# Binding a putative gamma-glutamylcyclotransferase with a minibinder

The site on this putative gamma-glutamylcyclotransferase from Actinomycetes mixes greasy helical side chains with charged residues and loops rich in polar backbone. A binder has to cover the hydrophobic surface while replacing the hydrogen bonds that nearby polar groups would otherwise make with water.

Target sequence: MTRRADGAGREPGTGTGTGCGSRAGGAGAPPLFVYGTLRFPEVVETLLSRRPATTSAAVAGWRAAALRGRSYPGLVPAQRDVACAGSCLHDLTGAERELLDLFEGAHYEAREIPLVGGGHAVAYLWRGLPDPQVLPADWDPARFAAEHLADFVRQCREWRAQVVPGPPR

Starting minibinder, 67 residues: MKRYSVKKNKELRKKALKALEEAKNYPDGKPNVKRFEFEGKTFVVILEEDGDFKDMFVFDAEEVFKD

This is the structural model for those sequences.
């Protein structure tokens, strides 16, 4: 399927909340809200070869859900009084955002959503594909860090080596 | 990032498909991706699945690091 992370681009009336039809990076682009593996500086630095400026952030009405058989989460709807904590990555270039879009793949849709406290950010929302299954449990970042992070960083390095020209730094 | 149509370039398509065969063991359910050379340029092919569909995108790897 040629689907991008946004599934269809069939959201013309939902306002300017998606990144697929608007700025993907560069000056004036909204920040990227990260809630899962991209919350870890080691992961981001491996993928981008730098650490972007970050700030703490949250999004209301979403939760980072565990996914069956995967070490990483998906951002799915939750009750309005639930907030998902994370970080915003600032000043990503267009090329950097495209790289992250490729890395996240077709199971996620990049969409602009409101932040707690005001403003908006792009987030990778889980598209609801049937596999892998979204679990009722929330994803546990501390457990990921303890049990999976080192291996996940190694996989990111291997992935980046396929996408980016030349040897890793 | 500029994406290249493989439908209009049969030789590029053949190289991309061959490269993807070497990437079949990519771990953890992330999109299959493989770098390959064609006509003096470095390309990347990515295969995304959505249910029963597979999509093949080919792009020039050097565009990721422009500026």
């Amino acid at each position: 399927m040629t689907r991008r992370a946004d599934g269809a681009g069939r959201e013309p009336g939902t306002g300017t909340g998606t990144g697929c039809g608007s700025r993907a990076g560069g000056a004036g682009a909204p920040p990227l809200f990260v809630y899962g593996t991209l919350r870890f500086p080691e992961v981001v630095e491996t993928l981008l070869s730098r650490r972007p400026a970050t700030t703490s952030a949250a999004v209301a009405g979403w939760r980072a859900a565990a996914l069956r058989g995967r070490s990483y989460p998906g951002l799915v709807p939750a009750q309005r009084d639930v907030a998902c904590a994370g970080s915003c990555l600032h000043d990503l270039t267009g090329a950097e955002r495209e790289l992250l879009d490729l890395f996240e793949g077709a199971h996620y849709e990049a969409r602009e959503i409101p932040l707690v406290g005001g403003g908006h950010a792009v987030a990778y929302l889980w598209r609801g594909l049937p596999d892998p299954q979204v679990l009722p449990a929330d994803w546990d970042p501390a457990r990921f860090a303890a049990e999976h992070l080192a291996d996940f960083v190694r996989q990111c390095r291997e992935w980046r080596a396929q996408v980016v020209p030349g040897p890793p730094r | 990032m500029k994406r290249y149509s493989v439908k209009k370039n049969k030789e590029l398509r053949k190289k991309a498909l061959k490269a993807l065969e070497e990437a079949k063991n990519y771990p953890d359910g992330k999109p299959n991706v493989k770098r390959f050379e064609f006509e003096g340029k470095t390309f990347v092919v990515i295969l995304e699945e959505d249910g029963d569909f597979k999509d093949m995108f080919v792009f020039d790897a050097e565009e990721v690091f422009k500026d």

All structures and outcomes here are model predictions, not experimental results.

At the start, the binder's strands lay Y26, V33, V44, I46 and F59 against a surface that includes target L102, W159 and V163. Binder R35 hydrogen-bonds to the backbone of target A161 and V164, and binder A61 and F65, in the second helix, rest on target P165. Each mutant is made from the current lead, the best design so far, and compared with it.

## E49→D, E63→K and F65→Y

Predicted binding affinity following E49→D, E63→K and F65→Y turns out about the same. In the binder's second helix, F65 lies against target V164 and P165. In a shifted pose, tyrosine keeps the V164 contact and trades P165 for a hydrogen bond to the backbone of target L48, possibly an even exchange. Binder D49 only grazes target H107, and position 63 has no stable partner. The starting design remains the current lead.

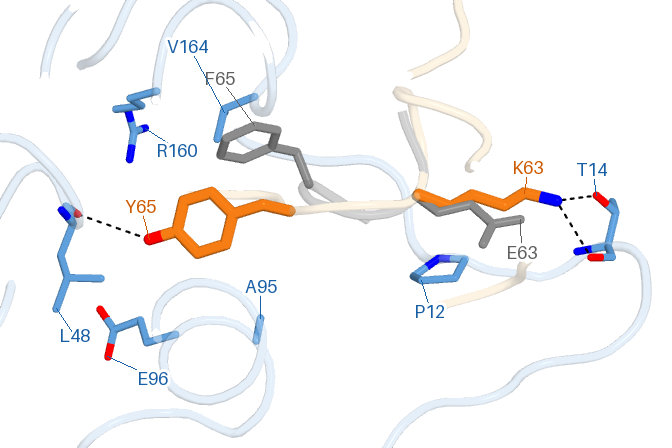
F65→Y and E63→K near target L48, A95 and V164, with the old binder laid onto the new pose, old side chains in gray, new ones in orange and target residues in blue. Throughout, dashed lines are the polar contacts of just the one model drawn; some don't hold up in repeat predictions, and the text doesn't count them.

## D28→L, R35→M and I46→F

The combination of D28→L, R35→M and I46→F is worth a look, because it impairs predicted binding. Beforehand, binder loop residue D28 meets target Y72, and binder I46 in the third strand rests on target L102. Methionine cannot reproduce the side-chain hydrogen bonds of R35, a plausible cost. However, the mutant cannot be placed reliably on the target, and no single substitution can be blamed.

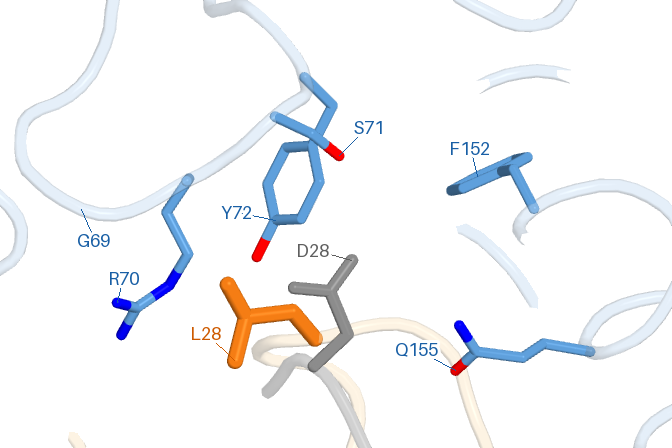
D28→L near target R70, S71, Y72 and F152.

## N25→H and M56→L

In this binder, N25→H with M56→L does not appreciably alter predicted binding. These positions, in the first and fourth strands, make no lasting target contact before or after, which fits the neutral result. Neither substitution is kept.

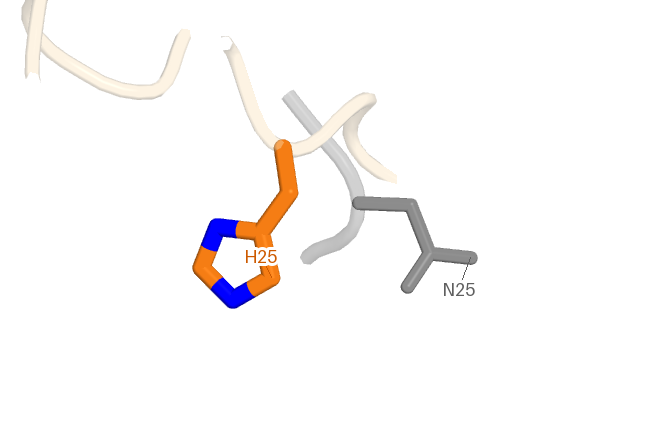
N25→H, with no target residue close enough to be drawn.

## Y26→F and K34→L

Computed affinity following Y26→F and K34→L turns out lower. In the current lead, binder Y26 in the first strand leans on target W159, while binder K34 in the second brushes target Q162. The mutant removes a hydroxyl and a positive charge together, and its pose is too uncertain to show which loss matters.

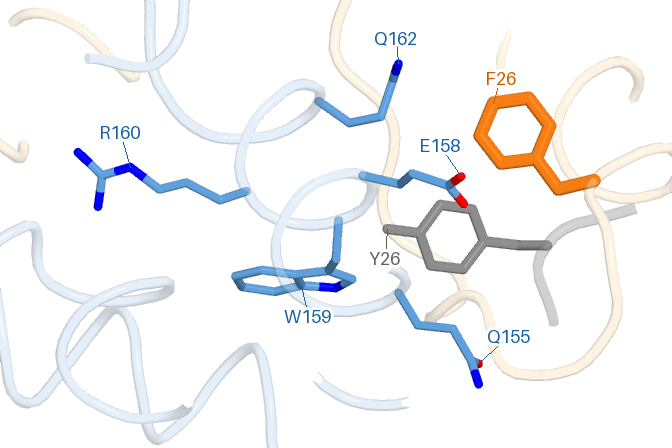
Y26→F laid onto the earlier design's pose, near target Q155, E158 and W159.

## R3→Q, K34→E and F53→W

The set R3→Q, K34→E and F53→W deserves a look, because it is predicted to impair binding. Binder R3 and F53 have no persistent target contact to lose, and K34 has only a marginal one. The mutant is more negatively charged and carries a bulkier ring in its fourth strand, but without a dependable pose the contacts leave the decline unexplained.

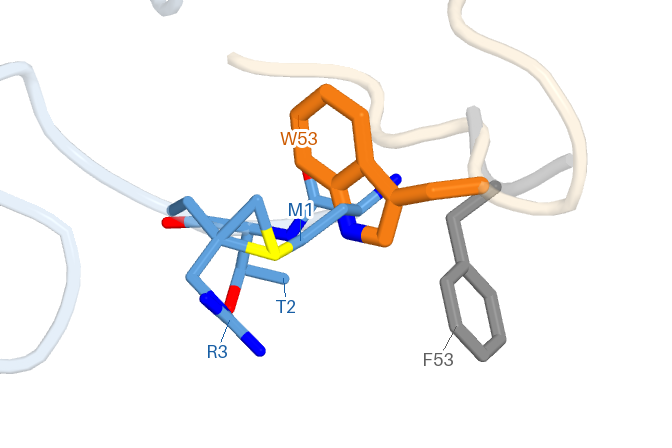
F53→W laid onto the earlier design's pose, near target M1, T2 and R3.

## K34→S, R35→I and K54→L

In this binder, K34→S, R35→I and K54→L together reduce modelled binding. Three positive charges disappear, and no trustworthy pose emerges. Isoleucine lacks the guanidinium group with which binder R35 reaches the backbone of target A161 and V164. That loss is a reasonable suspect, although the other substitutions may contribute.

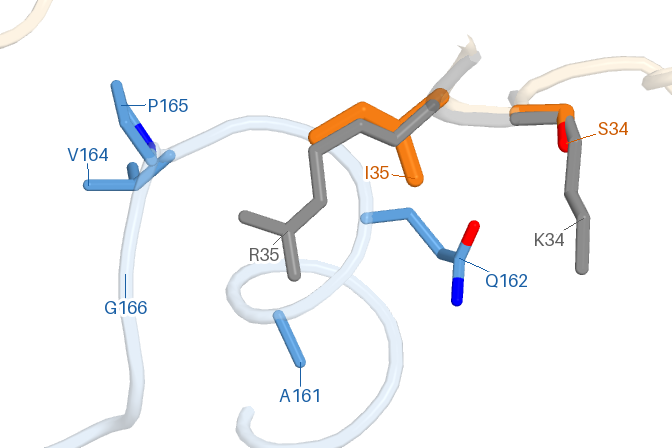
R35→I and K34→S laid onto the earlier design's pose, near target A161, Q162 and V164.

## K54→Y

Predicted affinity following K54→Y turns out higher. Neither lysine nor tyrosine holds a steady target contact from this fourth-strand position, so the effect appears indirect. The pose shifts, bringing binder P27 against target F152 and giving binder R35 a hydrogen bond to the backbone of target Q162. Tyrosine generally suits β-strands and may help the sheet settle, though that is an inference. This mutant becomes the current lead.

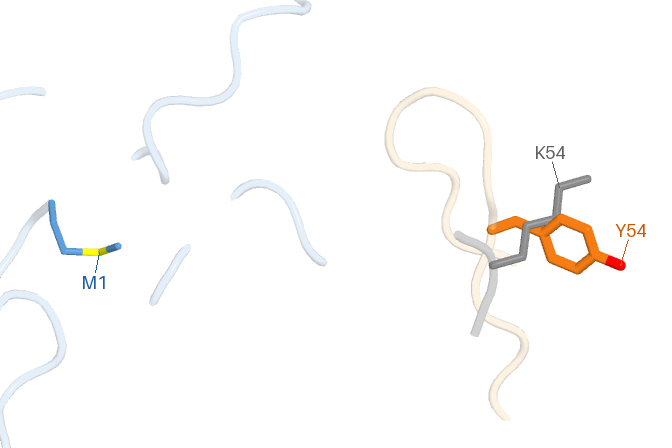
K54→Y near target M1.

## Y26→F and A61→F

The pair Y26→F and A61→F is worth a look, because it improves computed binding. Binder Y26 lies against target E158 and W159, whereas F26 nestles among target F103, F152, Q155, C156 and W159. Without a hydroxyl to satisfy, the ring plausibly enters this aromatic pocket more easily. Binder F61 touches target P165, as alanine does.

As the binder moves, its P31 meets target G105 and gains a backbone hydrogen bond to target W159. Neither substitution is isolated here, and the earlier decline with Y26→F and K34→L suggests that context matters. Both Y26→F and A61→F are carried forward.

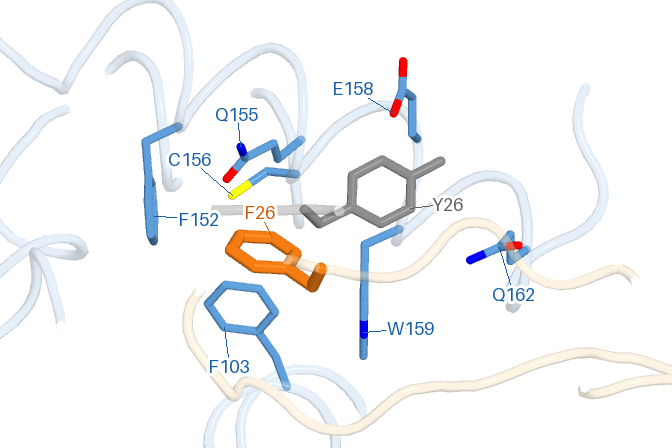
Y26→F among target F103, F152, Q155, C156 and W159.

## P31→Q and F57→Q

In this binder, P31→Q with F57→Q reduces predicted binding. In the second strand, Q31 loses proline's backbone hydrogen bond to target W159 and only skims target L102, G105 and A106. The altered pose also costs binder E48 and E49 their hydrogen bonds to target A106 and H107. Binder position 57 has no stable target contact in either form, but replacing its ring might disturb the binder's own packing.

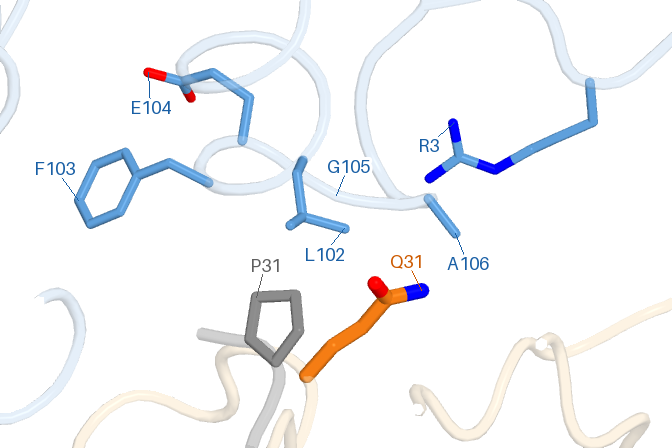
P31→Q near target L102, G105 and A106.

## F61→E

Modelled affinity following F61→E turns out far lower. The glutamate in the binder's second helix still touches target P165, but it puts a charge against a nonpolar ring, where shedding water is probably costly. The pose changes too, separating binder P31 from target G105 and binder V33 from target L102.

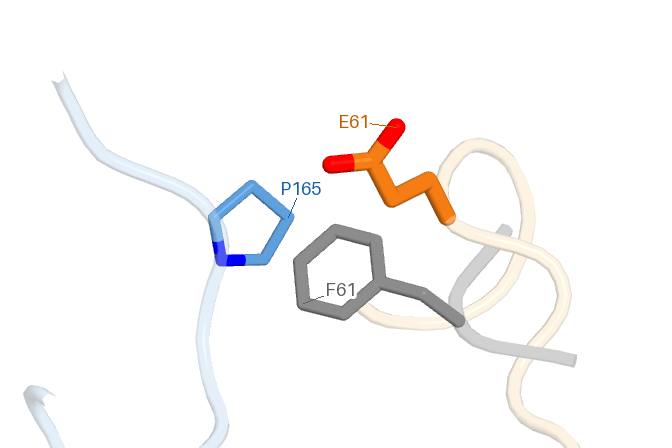
F61→E beside target P165, with the old binder laid onto the new pose.

## R35→L and E48→R

The pair R35→L and E48→R merits attention, because it severely impairs predicted binding. In the current lead, binder R35 hydrogen-bonds to the backbone of target A161, V163 and V164, and binder E48 in the third strand to that of target A106. Leucine's side chain cannot make such bonds, and arginine replaces an acceptor with a donor of opposite charge. Both attachments may fail, but the mutant's placement is too doubtful to confirm it.

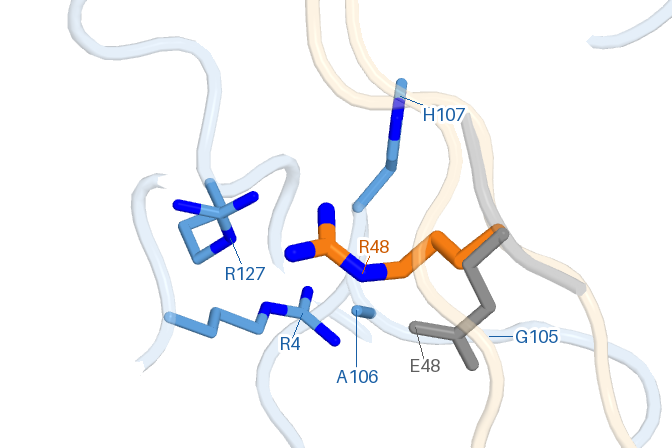
E48→R laid onto the earlier design's pose, near target G105, A106 and H107.

## F57→L

In this binder, F57→L reduces computed binding. F57, in the fourth strand, has no regular target partner, and leucine scarcely reaches target L102. Yet the pose moves, breaking the hydrogen bonds from binder P31 to target W159 and from binder R35 to target V163. Since both mutants that replace F57 fare worse, its ring may support the interface from within the binder.

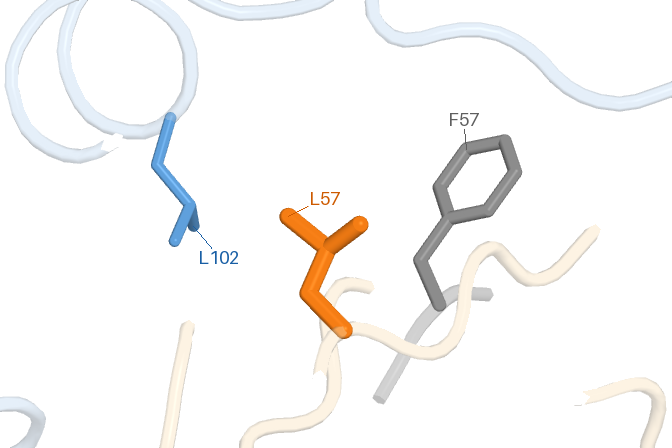
F57→L near target L102, with the old binder laid onto the new pose.

## R35→S and Y54→L

Expected affinity following R35→S and Y54→L turns out lower. Binder S35 keeps the backbone pairing with target Q162 and also bonds to that backbone through its side chain. It lacks arginine's reach, however, and the hydrogen bonds to target A161, V163 and V164 disappear. The mutant also removes the previously helpful binder Y54, so either substitution could be responsible.

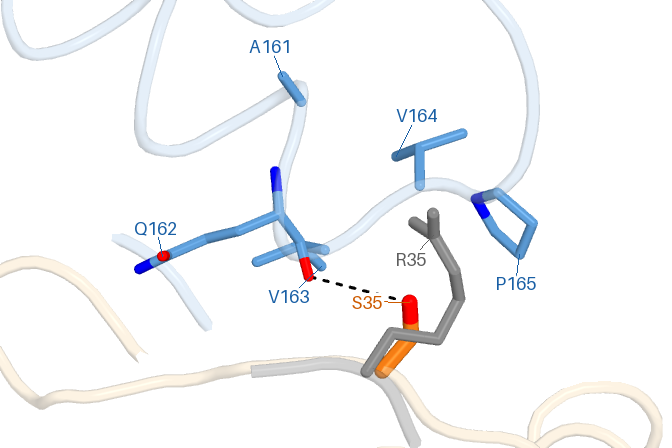
R35→S near target A161, Q162, V163 and V164.

## S5→E, P27→F and P31→Q

The set S5→E, P27→F and P31→Q is worth a look, because it improves modelled binding. Binder loop residue P27 touches only target Q155. F27 fills the pocket of target F103, F152, Q155, C156 and W159 and adds a backbone hydrogen bond to Q155. Binder F26 gives up target F103 and F152, so one ring effectively takes over from its neighbor.

Binder Q31 now hydrogen-bonds to target W159 and the backbone of target L102, a job suited to an amide that both donates and accepts. It makes neither bond in the earlier mutant with F57→Q, so its value seems to depend on its surroundings. Binder E5 has no lasting contact. All three substitutions enter the current lead, with their individual shares unknown.

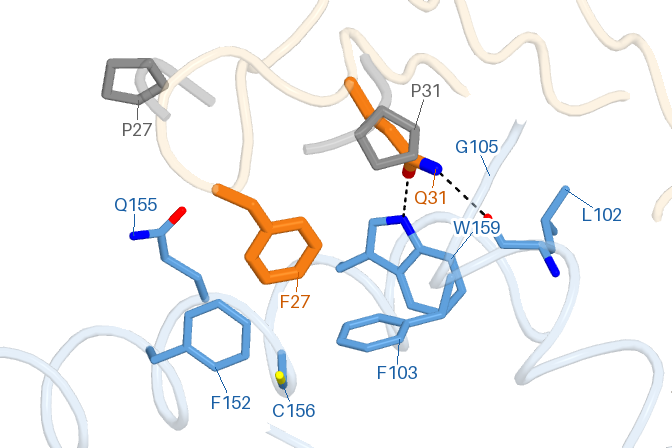
P27→F and P31→Q near target L102, F103, F152 and W159, with the old binder laid onto the new pose.

## F61→A and E62→D

In this binder, F61→A with E62→D boosts predicted binding. Binder F61 by now covers target V163, V164 and P165. Alanine keeps only P165, which binder D62 also grazes. In the new pose, binder F65 gains target L102 and V163, suggesting that less bulk at position 61 lets the second helix seat its other ring better. Phenylalanine at 61 accompanies an earlier gain, so the preferred size may vary with the pose, and D62 may contribute. Both substitutions are kept.

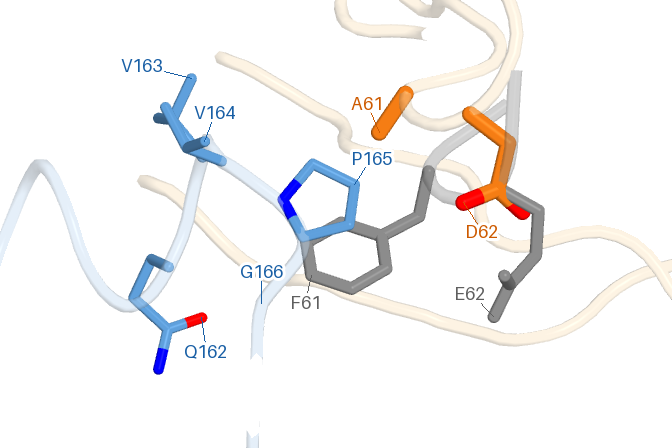
F61→A and E62→D near target V163, V164 and P165.

## Y4→F and Q31→A

Predicted affinity following Y4→F and Q31→A turns out far lower. Alanine loses the hydrogen bonds from binder Q31 to target L102 and W159, and the shifted binder D28 loses those to target R70 and S71. Binder F4 gains a contact with target E98, and binder R3 a salt bridge to it, but these do not compensate. The missing amide is the likelier cause, though it is not tested alone.

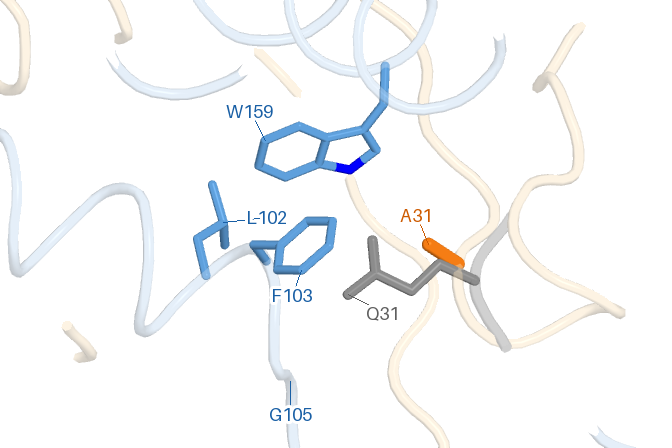
Q31→A near target L102, F103, G105 and W159.

## The resulting design and what the target wants

The best design is the lead reached with F61→A and E62→D, and it is predicted to bind far better than the start. It carries S5→E, Y26→F, P27→F, P31→Q, K54→Y and E62→D, with position 61 back at alanine.

Final sequence: MKRYEVKKNKELRKKALKALEEAKNFFDGKQNVKRFEFEGKTFVVILEEDGDFYDMFVFDADEVFKD

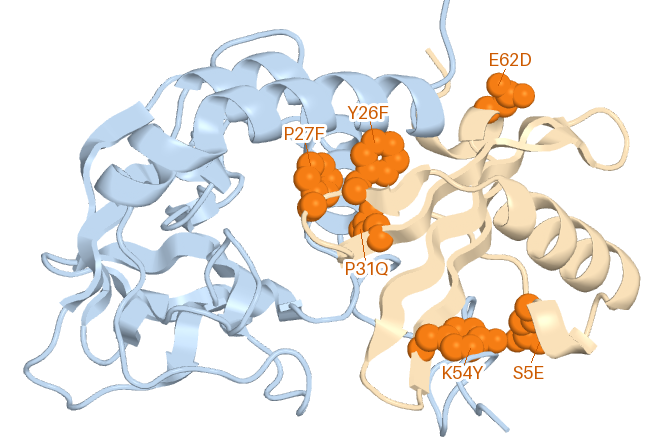
The whole final complex, with the target in pale blue, the binder in pale orange and side chains that differ from the start as orange spheres.

The predictions favor an aromatic ring in the pocket formed by target F103, F152, C156 and W159, supplied by binder F27 with F26 alongside. Hydrophobic binder residues M1, V44, I46, F59 and F65 cover the surface around target L102 and V163.

They also favor polar side chains that reach the target's backbone: binder R35 to target A161, Q162 and V164, binder Q31 to target L102 when the pose allows, and binder D28, K30 and E48 to target S71, F103, E104 and A106. Binder Y54 and F57 appear to help indirectly, and alanine suits position 61 in the final setting.

The predictions disfavor a negative charge at binder position 61 and the loss of the ring at 57. Every mutant that replaces binder K34, R35 or Q31 also fares worse, although always alongside other substitutions, so those warnings are less certain.